# Fitting a helical minibinder to a tautomerase surface

The site on this tautomerase enzyme posed a problem of mixed chemistry. Leucines and aromatic rings lay among charged side chains and strand backbone groups, so a binder had to cover nonpolar surface while leaving the polar groups with suitable partners. All structures and outcomes described here were computed, and none was tested in the laboratory.

Target sequence: MASIIHCDIAMDEDDCEKLQRIIQGNILKIAEALAGDLQWYSQNAQLVPNSFHVISIQPSDDYRFKMLYDFSWNLFNPCLDLNETFKRREEVLFQVSPGALVFAVIDNARPSPADEL

Starting sequence of the 81-residue minibinder: NELEKLEKEKRKLLKEFEKLAKRFLKLAEDMDDEEADKAKQFIRILKLMRGEPDIKEFVKKFKKILKKFEKLLDEVEKRAQ

The predicted pose of the binder on its target:
Amino acid sequence: MASIIHCDIAMDEDDCEKLQRIIQGNILKIAEALAGDLQWYSQNAQLVPNSFHVISIQPSDDYRFKMLYDFSWNLFNPCLDLNETFKRREEVLFQVSPGALVFAVIDNARPSPADEL
Amino acid sequence: NELEKLEKEKRKLLKEFEKLAKRFLKLAEDMDDEEADKAKQFIRILKLMRGEPDIKEFVKKFKKILKKFEKLLDEVEKRAQ
Repeated sequence: MASIIHCDIAMDEDDCEKLQRIIQGNILKIAEALAGDLQWYSQNAQLVPNSFHVISIQPSDDYRFKMLYDFSWNLFNPCLDLNETFKRREEVLFQVSPGALVFAVIDNARPSPADEL
Repeated sequence: NELEKLEKEKRKLLKEFEKLAKRFLKLAEDMDDEEADKAKQFIRILKLMRGEPDIKEFVKKFKKILKKFEKLLDEVEKRAQ
């Protein structure tokens, strides 16, 4: 599933600092796609609102860019005696199109069966 | 230096996690459904925590949760004696 940020941008834009400012200013529009499925790991895991931070943007081997970002999630689970906030760091690829940034969101819906106990 | 100490502690904690996960497998037939579900939840949470980028926070929080997981396994093992 792709996610899109609409913005005033040319197809040949390559200024990574400009891209970072645009994405950081609009990141809430794609936040749930960027977080993935935290509930696959724990039903009590919840995204902390407004916690997304773009760390860096670098050109990739293709016509795309790689965005490194982090966000916070919390876990309130009284059965396990847990009330904690955690960070998660992820990467995503995106490309610049006329008037849009198009993100290739990785499907983290569940780990492979080999990662289960 | 402090970073090297924290990285060594992180590797130690990940090895301890592997040992507890193996210990869970050996104890699984002695667990009731609630205990098994709790153990599986601890494992999934600890796996998700591997993405924590702050090594100081990782060591602090991973160790805390790992100790809770170990305590659950200890209680099951004591009952199974």

In the starting model, binder helix 2 lay across target Tyr41, Trp73, Leu75, Leu80 and Phe86. The following loop and helix 3 ran along the target strand residues from Asp81 to Arg89, while helix 1 touched target Leu117. Each mutant was compared with the parent sequence, meaning the best design found up to that point.

## 1. Ala36Leu

Ala36Leu, in helix 2, was predicted to leave binding about the same. Neither side chain made steady contact with the target, so the added nonpolar bulk probably had nothing to cover. The substitution was not kept.

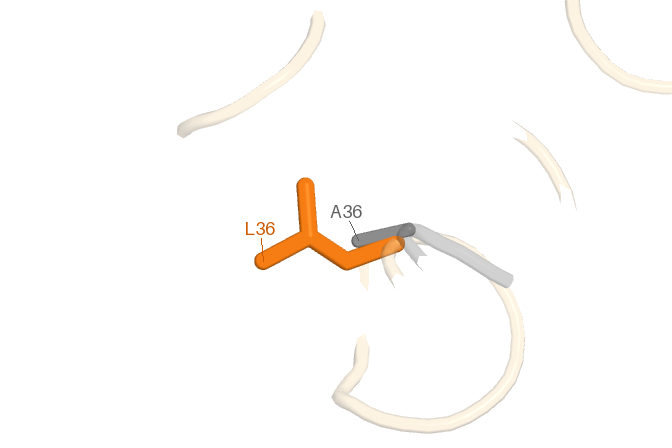
Ala36Leu is shown with the old side chain in gray and the new one in orange; target residues, blue in close-ups, are too distant to appear here. These views use one predicted model apiece and draw its polar contacts as dashes; the text follows the consensus of the predictions, so the two can differ.

## 2. Leu48Val

Leu48Val, in helix 2, was computed to be roughly neutral and was set aside. Leucine had rested against target Leu38, Tyr41, Trp73 and Arg88, with its backbone hydrogen-bonded to Arg88. The shorter valine reached only Tyr41 and Trp73, suggesting that leucine's additional contacts brought little net benefit.

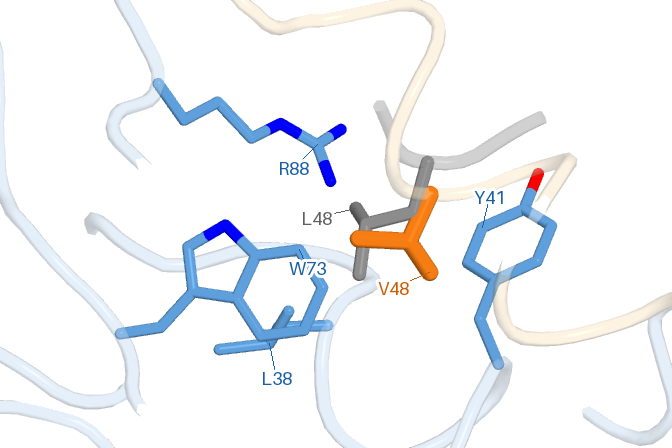
Leu48Val is shown with target Leu38, Tyr41, Trp73 and Arg88.

## 3. Lys47Glu

The helix 2 charge reversal Lys47Glu was expected neither to help nor to hurt. Lysine's hydrogen bond to the backbone of target Asp115 gave way to glutamate packing against target Tyr41, and binder Ile43 gained contact with target Ala114. A positive charge therefore seemed dispensable here. The parent sequence stayed unchanged.

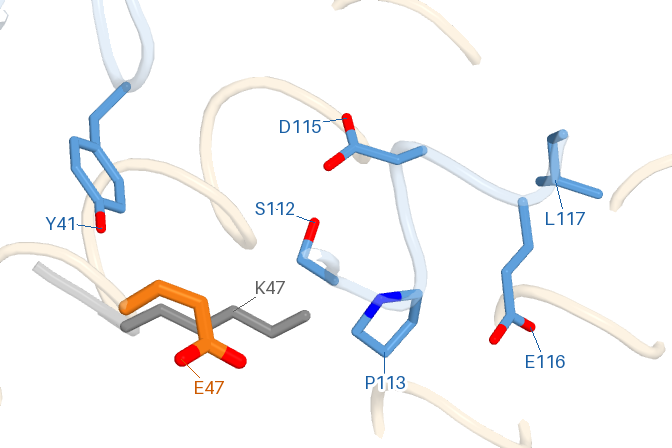
Lys47Glu is shown with target residues including Tyr41, Pro113 and Asp115.

## 4. Lys68Glu

The Lys68Glu mutant was predicted to bind worse and was discarded. From helix 3, lysine had formed a salt bridge with target Asp81, hydrogen-bonded to its backbone and lain against target Leu82. Glutamate made no steady contact, probably because it could not donate that hydrogen bond and was repelled by the aspartate.

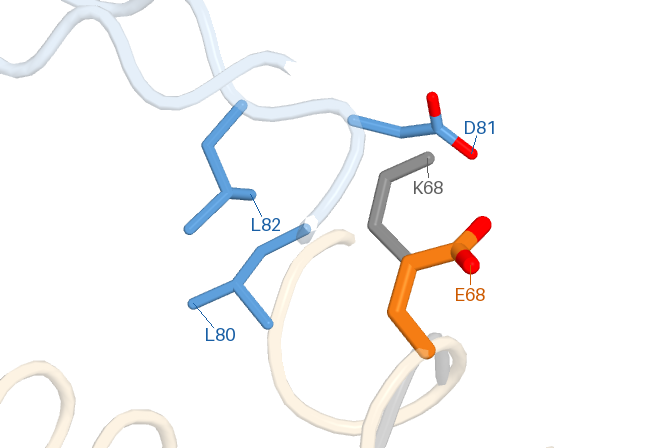
Lys68Glu is shown with target Leu80, Asp81 and Leu82.

## 5. Lys68His

Lys68His, at the same position, was predicted to weaken binding. Histidine only grazed target Leu80, Asp81 and Leu82, and both the salt bridge and the hydrogen bond disappeared. Shorter than lysine and mostly uncharged at neutral pH, it apparently made a poor partner for Asp81. Lysine was retained.

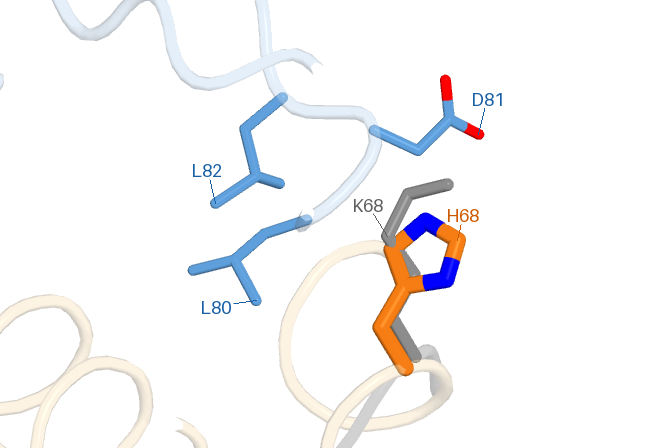
Lys68His is shown beside target Leu80, Asp81 and Leu82.

## 6. Asn1Ser/Lys47Phe/Leu48Gly

Asn1Ser/Lys47Phe/Leu48Gly was predicted to bind about as well as the parent sequence and was not adopted. The binder's first residue had no steady target contact in either form. In helix 2, Phe47 exchanged the hydrogen bond to target Asp115 for packing against target Pro113, which binder Ile43 also reached. Gly48 lost leucine's packing but kept the backbone hydrogen bond to target Arg88. The separate effects could not be resolved.

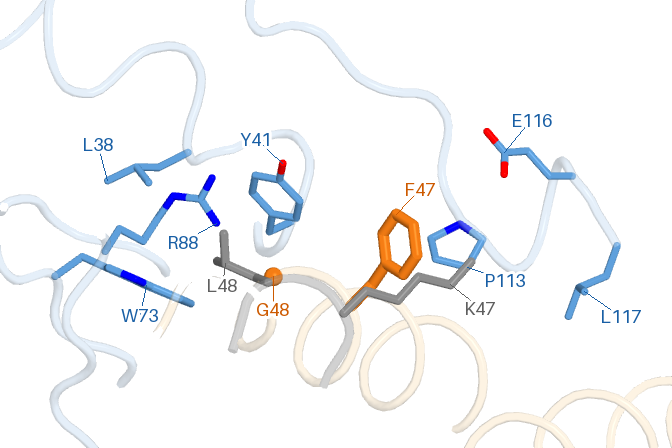
Leu48Gly and Lys47Phe are shown with target residues including Tyr41, Trp73, Arg88 and Pro113.

## 7. Ile65Arg

Ile65Arg, in helix 3, was computed to be unfavorable and was dropped. Isoleucine had covered target Leu82 and Phe86. Arginine kept Leu82 and formed a salt bridge with target Glu84, but it lost Phe86, and binder Lys68 slipped off Leu82. The new ion pair apparently did not repay the disturbed nonpolar packing.

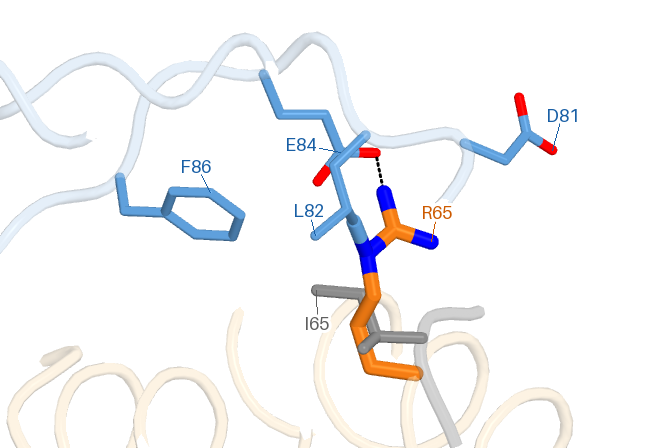
Ile65Arg is shown with target Asp81, Leu82, Glu84 and Phe86.

## 8. Phe42Trp/Leu48Phe/Lys64Leu

Phe42Trp/Leu48Phe/Lys64Leu was predicted to bind more weakly and was rejected. It enlarged helix 2 side chains that had faced target Leu80 and the patch around target Trp73, and removed the helix 3 charge that had paired with target Glu84. Crowding or the missing salt bridge might have been responsible, but the mutant could not be placed reliably on the target.

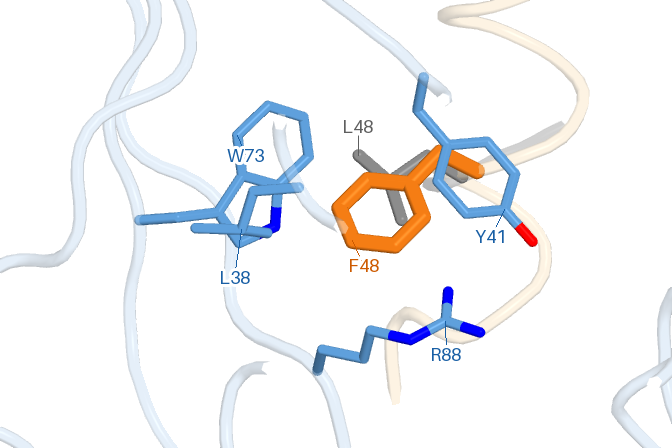
Leu48Phe is shown with target Leu38, Tyr41, Trp73 and Arg88.

## 9. Glu52Leu

The loop substitution Glu52Leu was expected to hurt binding. Glutamate had lain against target Lys87 and hydrogen-bonded to its backbone. A leucine side chain cannot form hydrogen bonds, which may have loosened the loop, although the modelled complex was too uncertain to show this. Glutamate was retained.

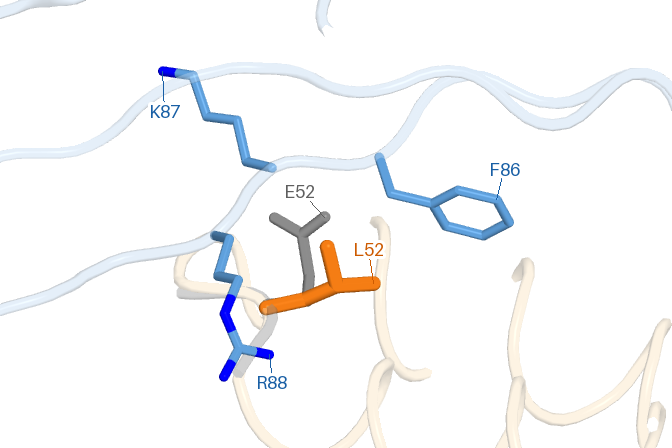
Glu52Leu is laid onto the earlier design's pose, beside target Phe86, Lys87 and Arg88.

## 10. Lys47Phe/Met49Ala/Arg50Lys

Lys47Phe/Met49Ala/Arg50Lys, all in helix 2, was predicted to bind better and became the parent sequence. Phe47 replaced the hydrogen bond to target Asp115 with packing against target Tyr41, Pro113 and Ala114. Ala49 still touched target Phe86, as methionine had, and position 50 remained without steady contact. Binder Ile45 also reached target Leu82. Better coverage of nonpolar surface was a plausible cause, but no single substitution could be credited.

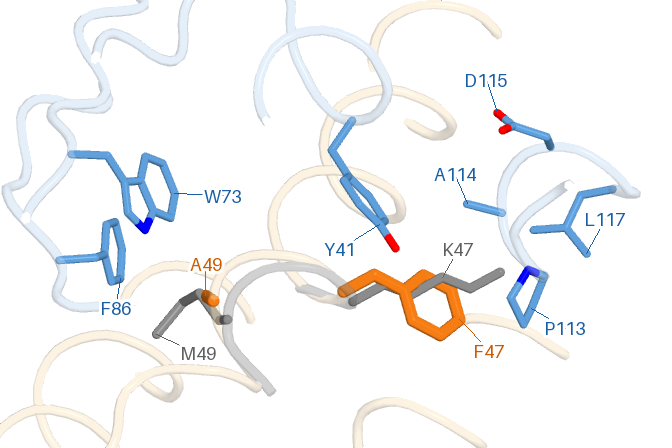
Lys47Phe and Met49Ala are shown with target residues including Tyr41, Phe86, Pro113 and Ala114.

## 11. Phe42Ile/Phe47Tyr/Glu52Ile

Phe42Ile/Phe47Tyr/Glu52Ile was predicted to bind far worse and was discarded. In helix 2, Ile42 kept target Leu80 but lost Leu82, while Tyr47 kept target Tyr41 and Pro113 but lost Ala114. In the loop, Ile52 touched target Phe86 and gave up the hydrogen bond and packing with Lys87. That loss echoed Glu52Leu, although thinner helix packing could also have contributed.

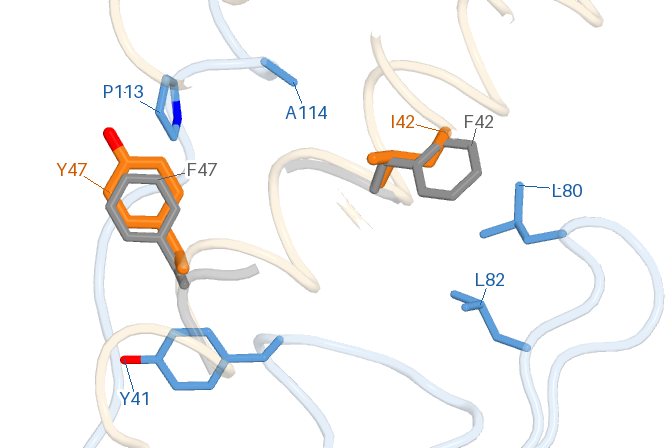
Phe47Tyr and Phe42Ile are shown with target Tyr41, Leu80, Leu82, Pro113 and Ala114.

## 12. Lys68Tyr

Lys68Tyr, in helix 3, was predicted to weaken binding and was not kept. The ring lay against target Asp81 and Leu82 but reproduced neither the salt bridge nor the hydrogen bond. Together with the glutamate and histidine mutants, this suggested that packing could not replace lysine's polar interactions with Asp81.

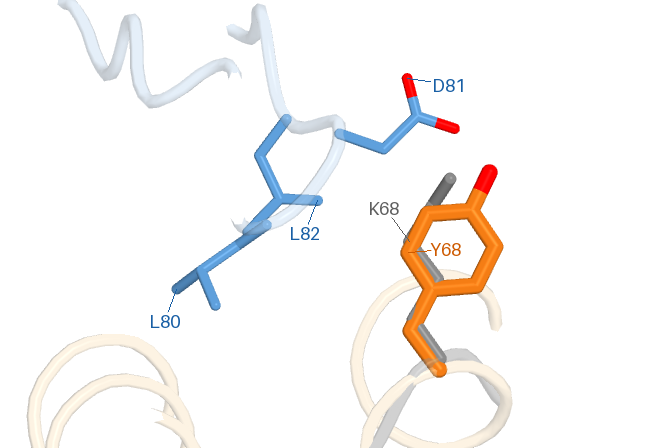
Lys68Tyr is shown with target Leu80, Asp81 and Leu82.

## 13. Phe24Tyr

Phe24Tyr, in helix 1, was computed to make little difference. Phenylalanine had no steady target contact in the current parent sequence, whereas tyrosine touched target Leu117. Contact with this last residue of the target chain seemed to be worth little, and the substitution was set aside.

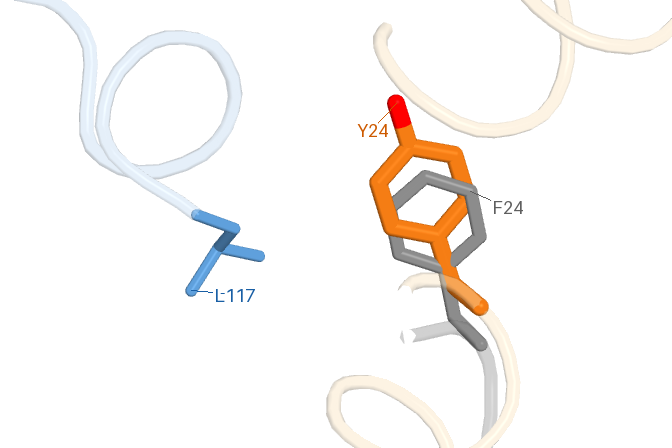
Phe24Tyr is shown beside target Leu117.

## 14. Leu25Phe/Ile45Phe/Phe47Tyr

Leu25Phe/Ile45Phe/Phe47Tyr was predicted to bind more weakly and was dropped. Position 25, in helix 1, had no steady target contact before or after. In helix 2, Phe45 kept target Leu75 and Leu82 and added Ser42, Asn44, Asn77 and Leu80, while Tyr47 lost target Ala114. Binder Ile65 came away from target Leu82, and binder Ile43 from target Leu117. The larger Phe45 may have displaced its neighbors, but Phe47Tyr, also present in mutant 11, could have shared the blame.

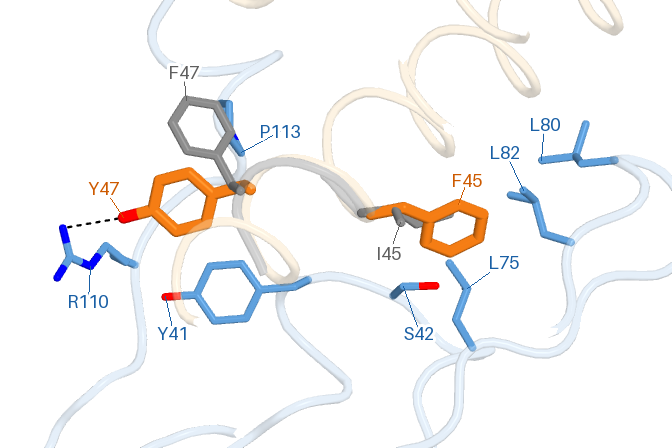
Ile45Phe and Phe47Tyr are shown with target residues including Tyr41, Leu75, Leu80, Leu82 and Pro113.

## 15. Gln41Ser/Ile43Trp/Lys61Phe

Gln41Ser/Ile43Trp/Lys61Phe was computed to be strongly unfavorable and was rejected. In binder helix 2, Gln41 had hydrogen-bonded to target Asn77 and touched Leu80, while Ile43 had met target Leu117. In helix 3, Lys61 had bonded to the backbone of target Thr85 and lain against Phe86. Serine's short reach and phenylalanine's lack of a donor may have cost those hydrogen bonds, but no dependable arrangement of the complex emerged.

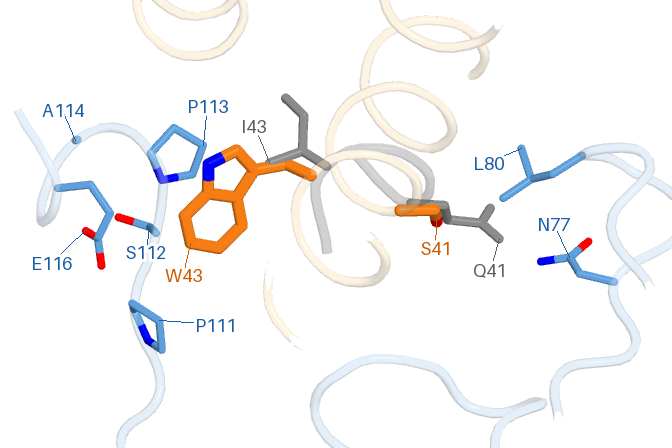
Ile43Trp and Gln41Ser are shown with target residues including Asn77, Leu80 and Pro113.

## 16. Pro53Glu

Pro53Glu, in the loop, was expected to hurt binding. Proline had rested against target Lys87 and Arg89. Glutamate touched only Arg89 and formed no salt bridge despite its complementary charge. Binder Leu48 also lost target Arg88, and binder Ile43 lost target Leu117. Proline's rigid ring may have held the loop in shape, and it was retained.

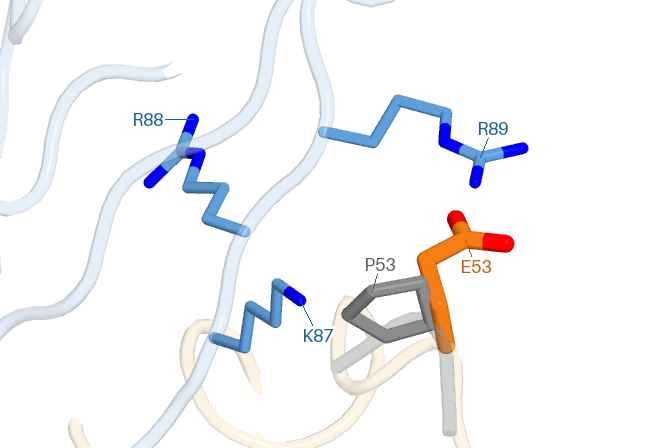
Pro53Glu is shown with target Lys87, Arg88 and Arg89.

## 17. Leu48Gly

The Leu48Gly mutant was predicted to bind far more tightly and became the parent sequence. Leucine had packed against target Leu38, Tyr41, Trp73 and Arg88, whereas glycine lost Leu38 and only brushed the others. However, its helix 2 neighbors Arg44 and Phe47 both gained contact with target Trp40, while binder Ile43 left target Leu117.

Glycine usually destabilizes a helix, but removing the side chain may have let this one settle against the target's aromatic rings. Mutant 6 had contained both Phe47 and Gly48 without a predicted gain, so the benefit seemed to depend on the remaining sequence, perhaps the smaller Ala49.

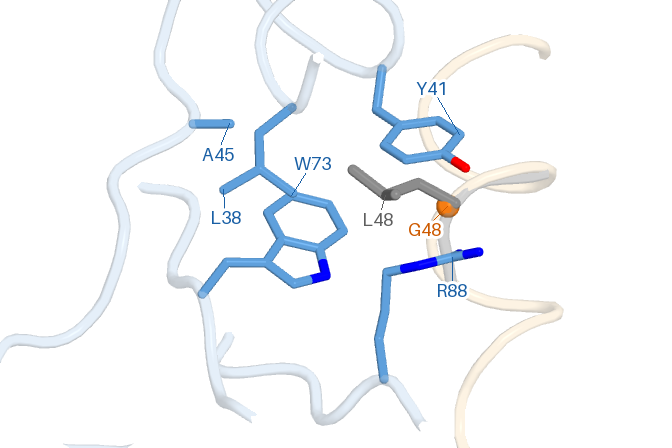
Leu48Gly is shown with target Leu38, Tyr41, Ala45, Trp73 and Arg88.

## 18. Phe47Leu/Glu52Lys/Lys61Ala

Phe47Leu/Glu52Lys/Lys61Ala was predicted to weaken binding greatly and was discarded. It removed the helix 2 ring that had met target Trp40 and Tyr41, reversed the loop charge beside target Lys87, and truncated the helix 3 side chain that had reached target Thr85 and Phe86. Any of these could have been costly, and the binder's placement was too uncertain to distinguish them.

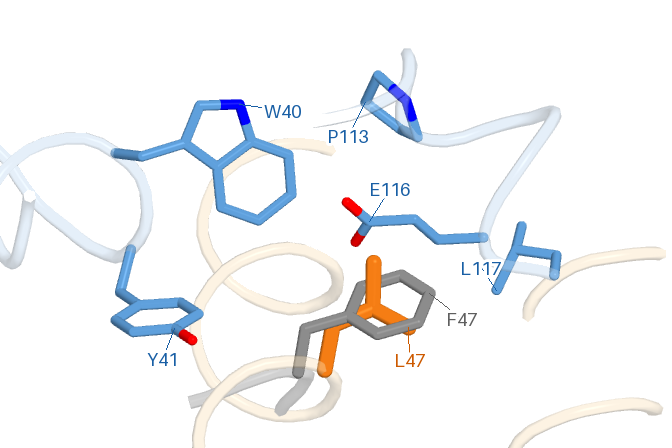
Phe47Leu is laid onto the earlier design's pose, near target residues including Trp40, Tyr41 and Pro113.

## 19. Gln41Lys/Gly48Leu/Asp74Glu

Gln41Lys/Gly48Leu/Asp74Glu was predicted to bind far worse and was not adopted. In helix 2, Lys41 still touched target Leu80 but lost the hydrogen bond to Asn77. Leu48 again packed against target Leu38, Tyr41 and Trp73, while binder Arg44 and Phe47 lost target Trp40 and binder Ile45 lost target Leu82. Position 74, in helix 3, had no steady contact in either form. The pattern supported the idea that leucine held the helix away from Trp40, although the missing hydrogen bond could also have mattered.

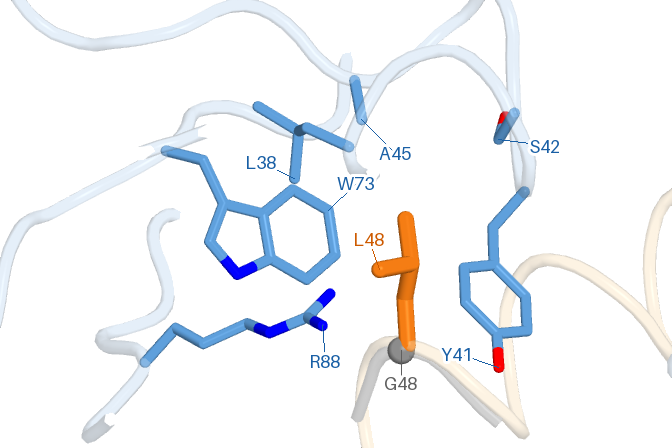
Gly48Leu is shown with target residues including Leu38, Tyr41, Trp73 and Arg88.

## What the target wants from a binder

The best design was mutant 17, which carried Lys47Phe/Leu48Gly/Met49Ala/Arg50Lys and was predicted to bind far better than the starting design, with a confidently modelled interface.

Final sequence: NELEKLEKEKRKLLKEFEKLAKRFLKLAEDMDDEEADKAKQFIRILFGAKGEPDIKEFVKKFKKILKKFEKLLDEVEKRAQ

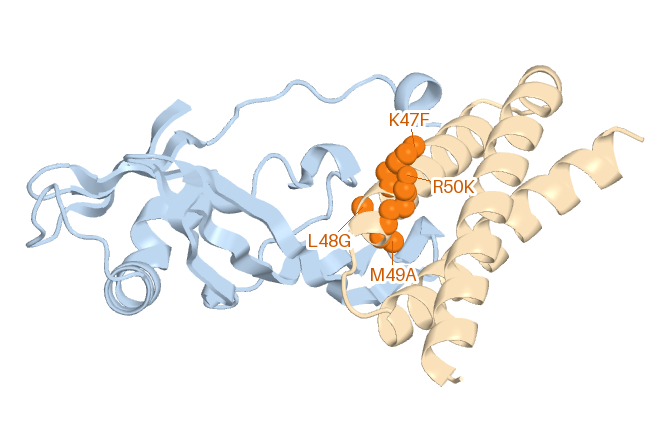
The whole final complex is shown with the target in pale blue, the binder in pale orange and the side chains that differ from the start as orange spheres.

On binder helix 2, the predictions favored phenylalanine at position 47, lying with Arg44 against target Trp40 and Tyr41, and glycine at 48 in a sequence that also carried Ala49 and Lys50. Nonpolar Phe42 and Ile45 covered the patch of target Leu75, Leu80 and Leu82, while binder Gln41 supplied a hydrogen bond to target Asn77. These last three binder positions were changed only in combinations, so their individual requirements remained uncertain.

In the loop and helix 3, the predictions favored the original chemistry. Binder Glu52 and Lys61 bonded to the target backbone at Lys87 and Thr85, binder Pro53 rested against target Lys87 and Arg89, and nonpolar Ile65 covered target Leu82 and Phe86. Binder Lys64 and Lys68 offered positive charges to target Glu84 and Asp81. Single substitutions supported the choices at 52, 53, 65 and especially 68.

The predictions argued against removing those polar partners, placing a charge at position 65 or replacing the loop proline with glutamate. Combinations that added bulk to helix 2 at 42, 43, 45 or 48 also fared poorly. Overall, they favored a binder that kept its polar contacts along the target strand and left room for helix 2 to meet the target's aromatic rings.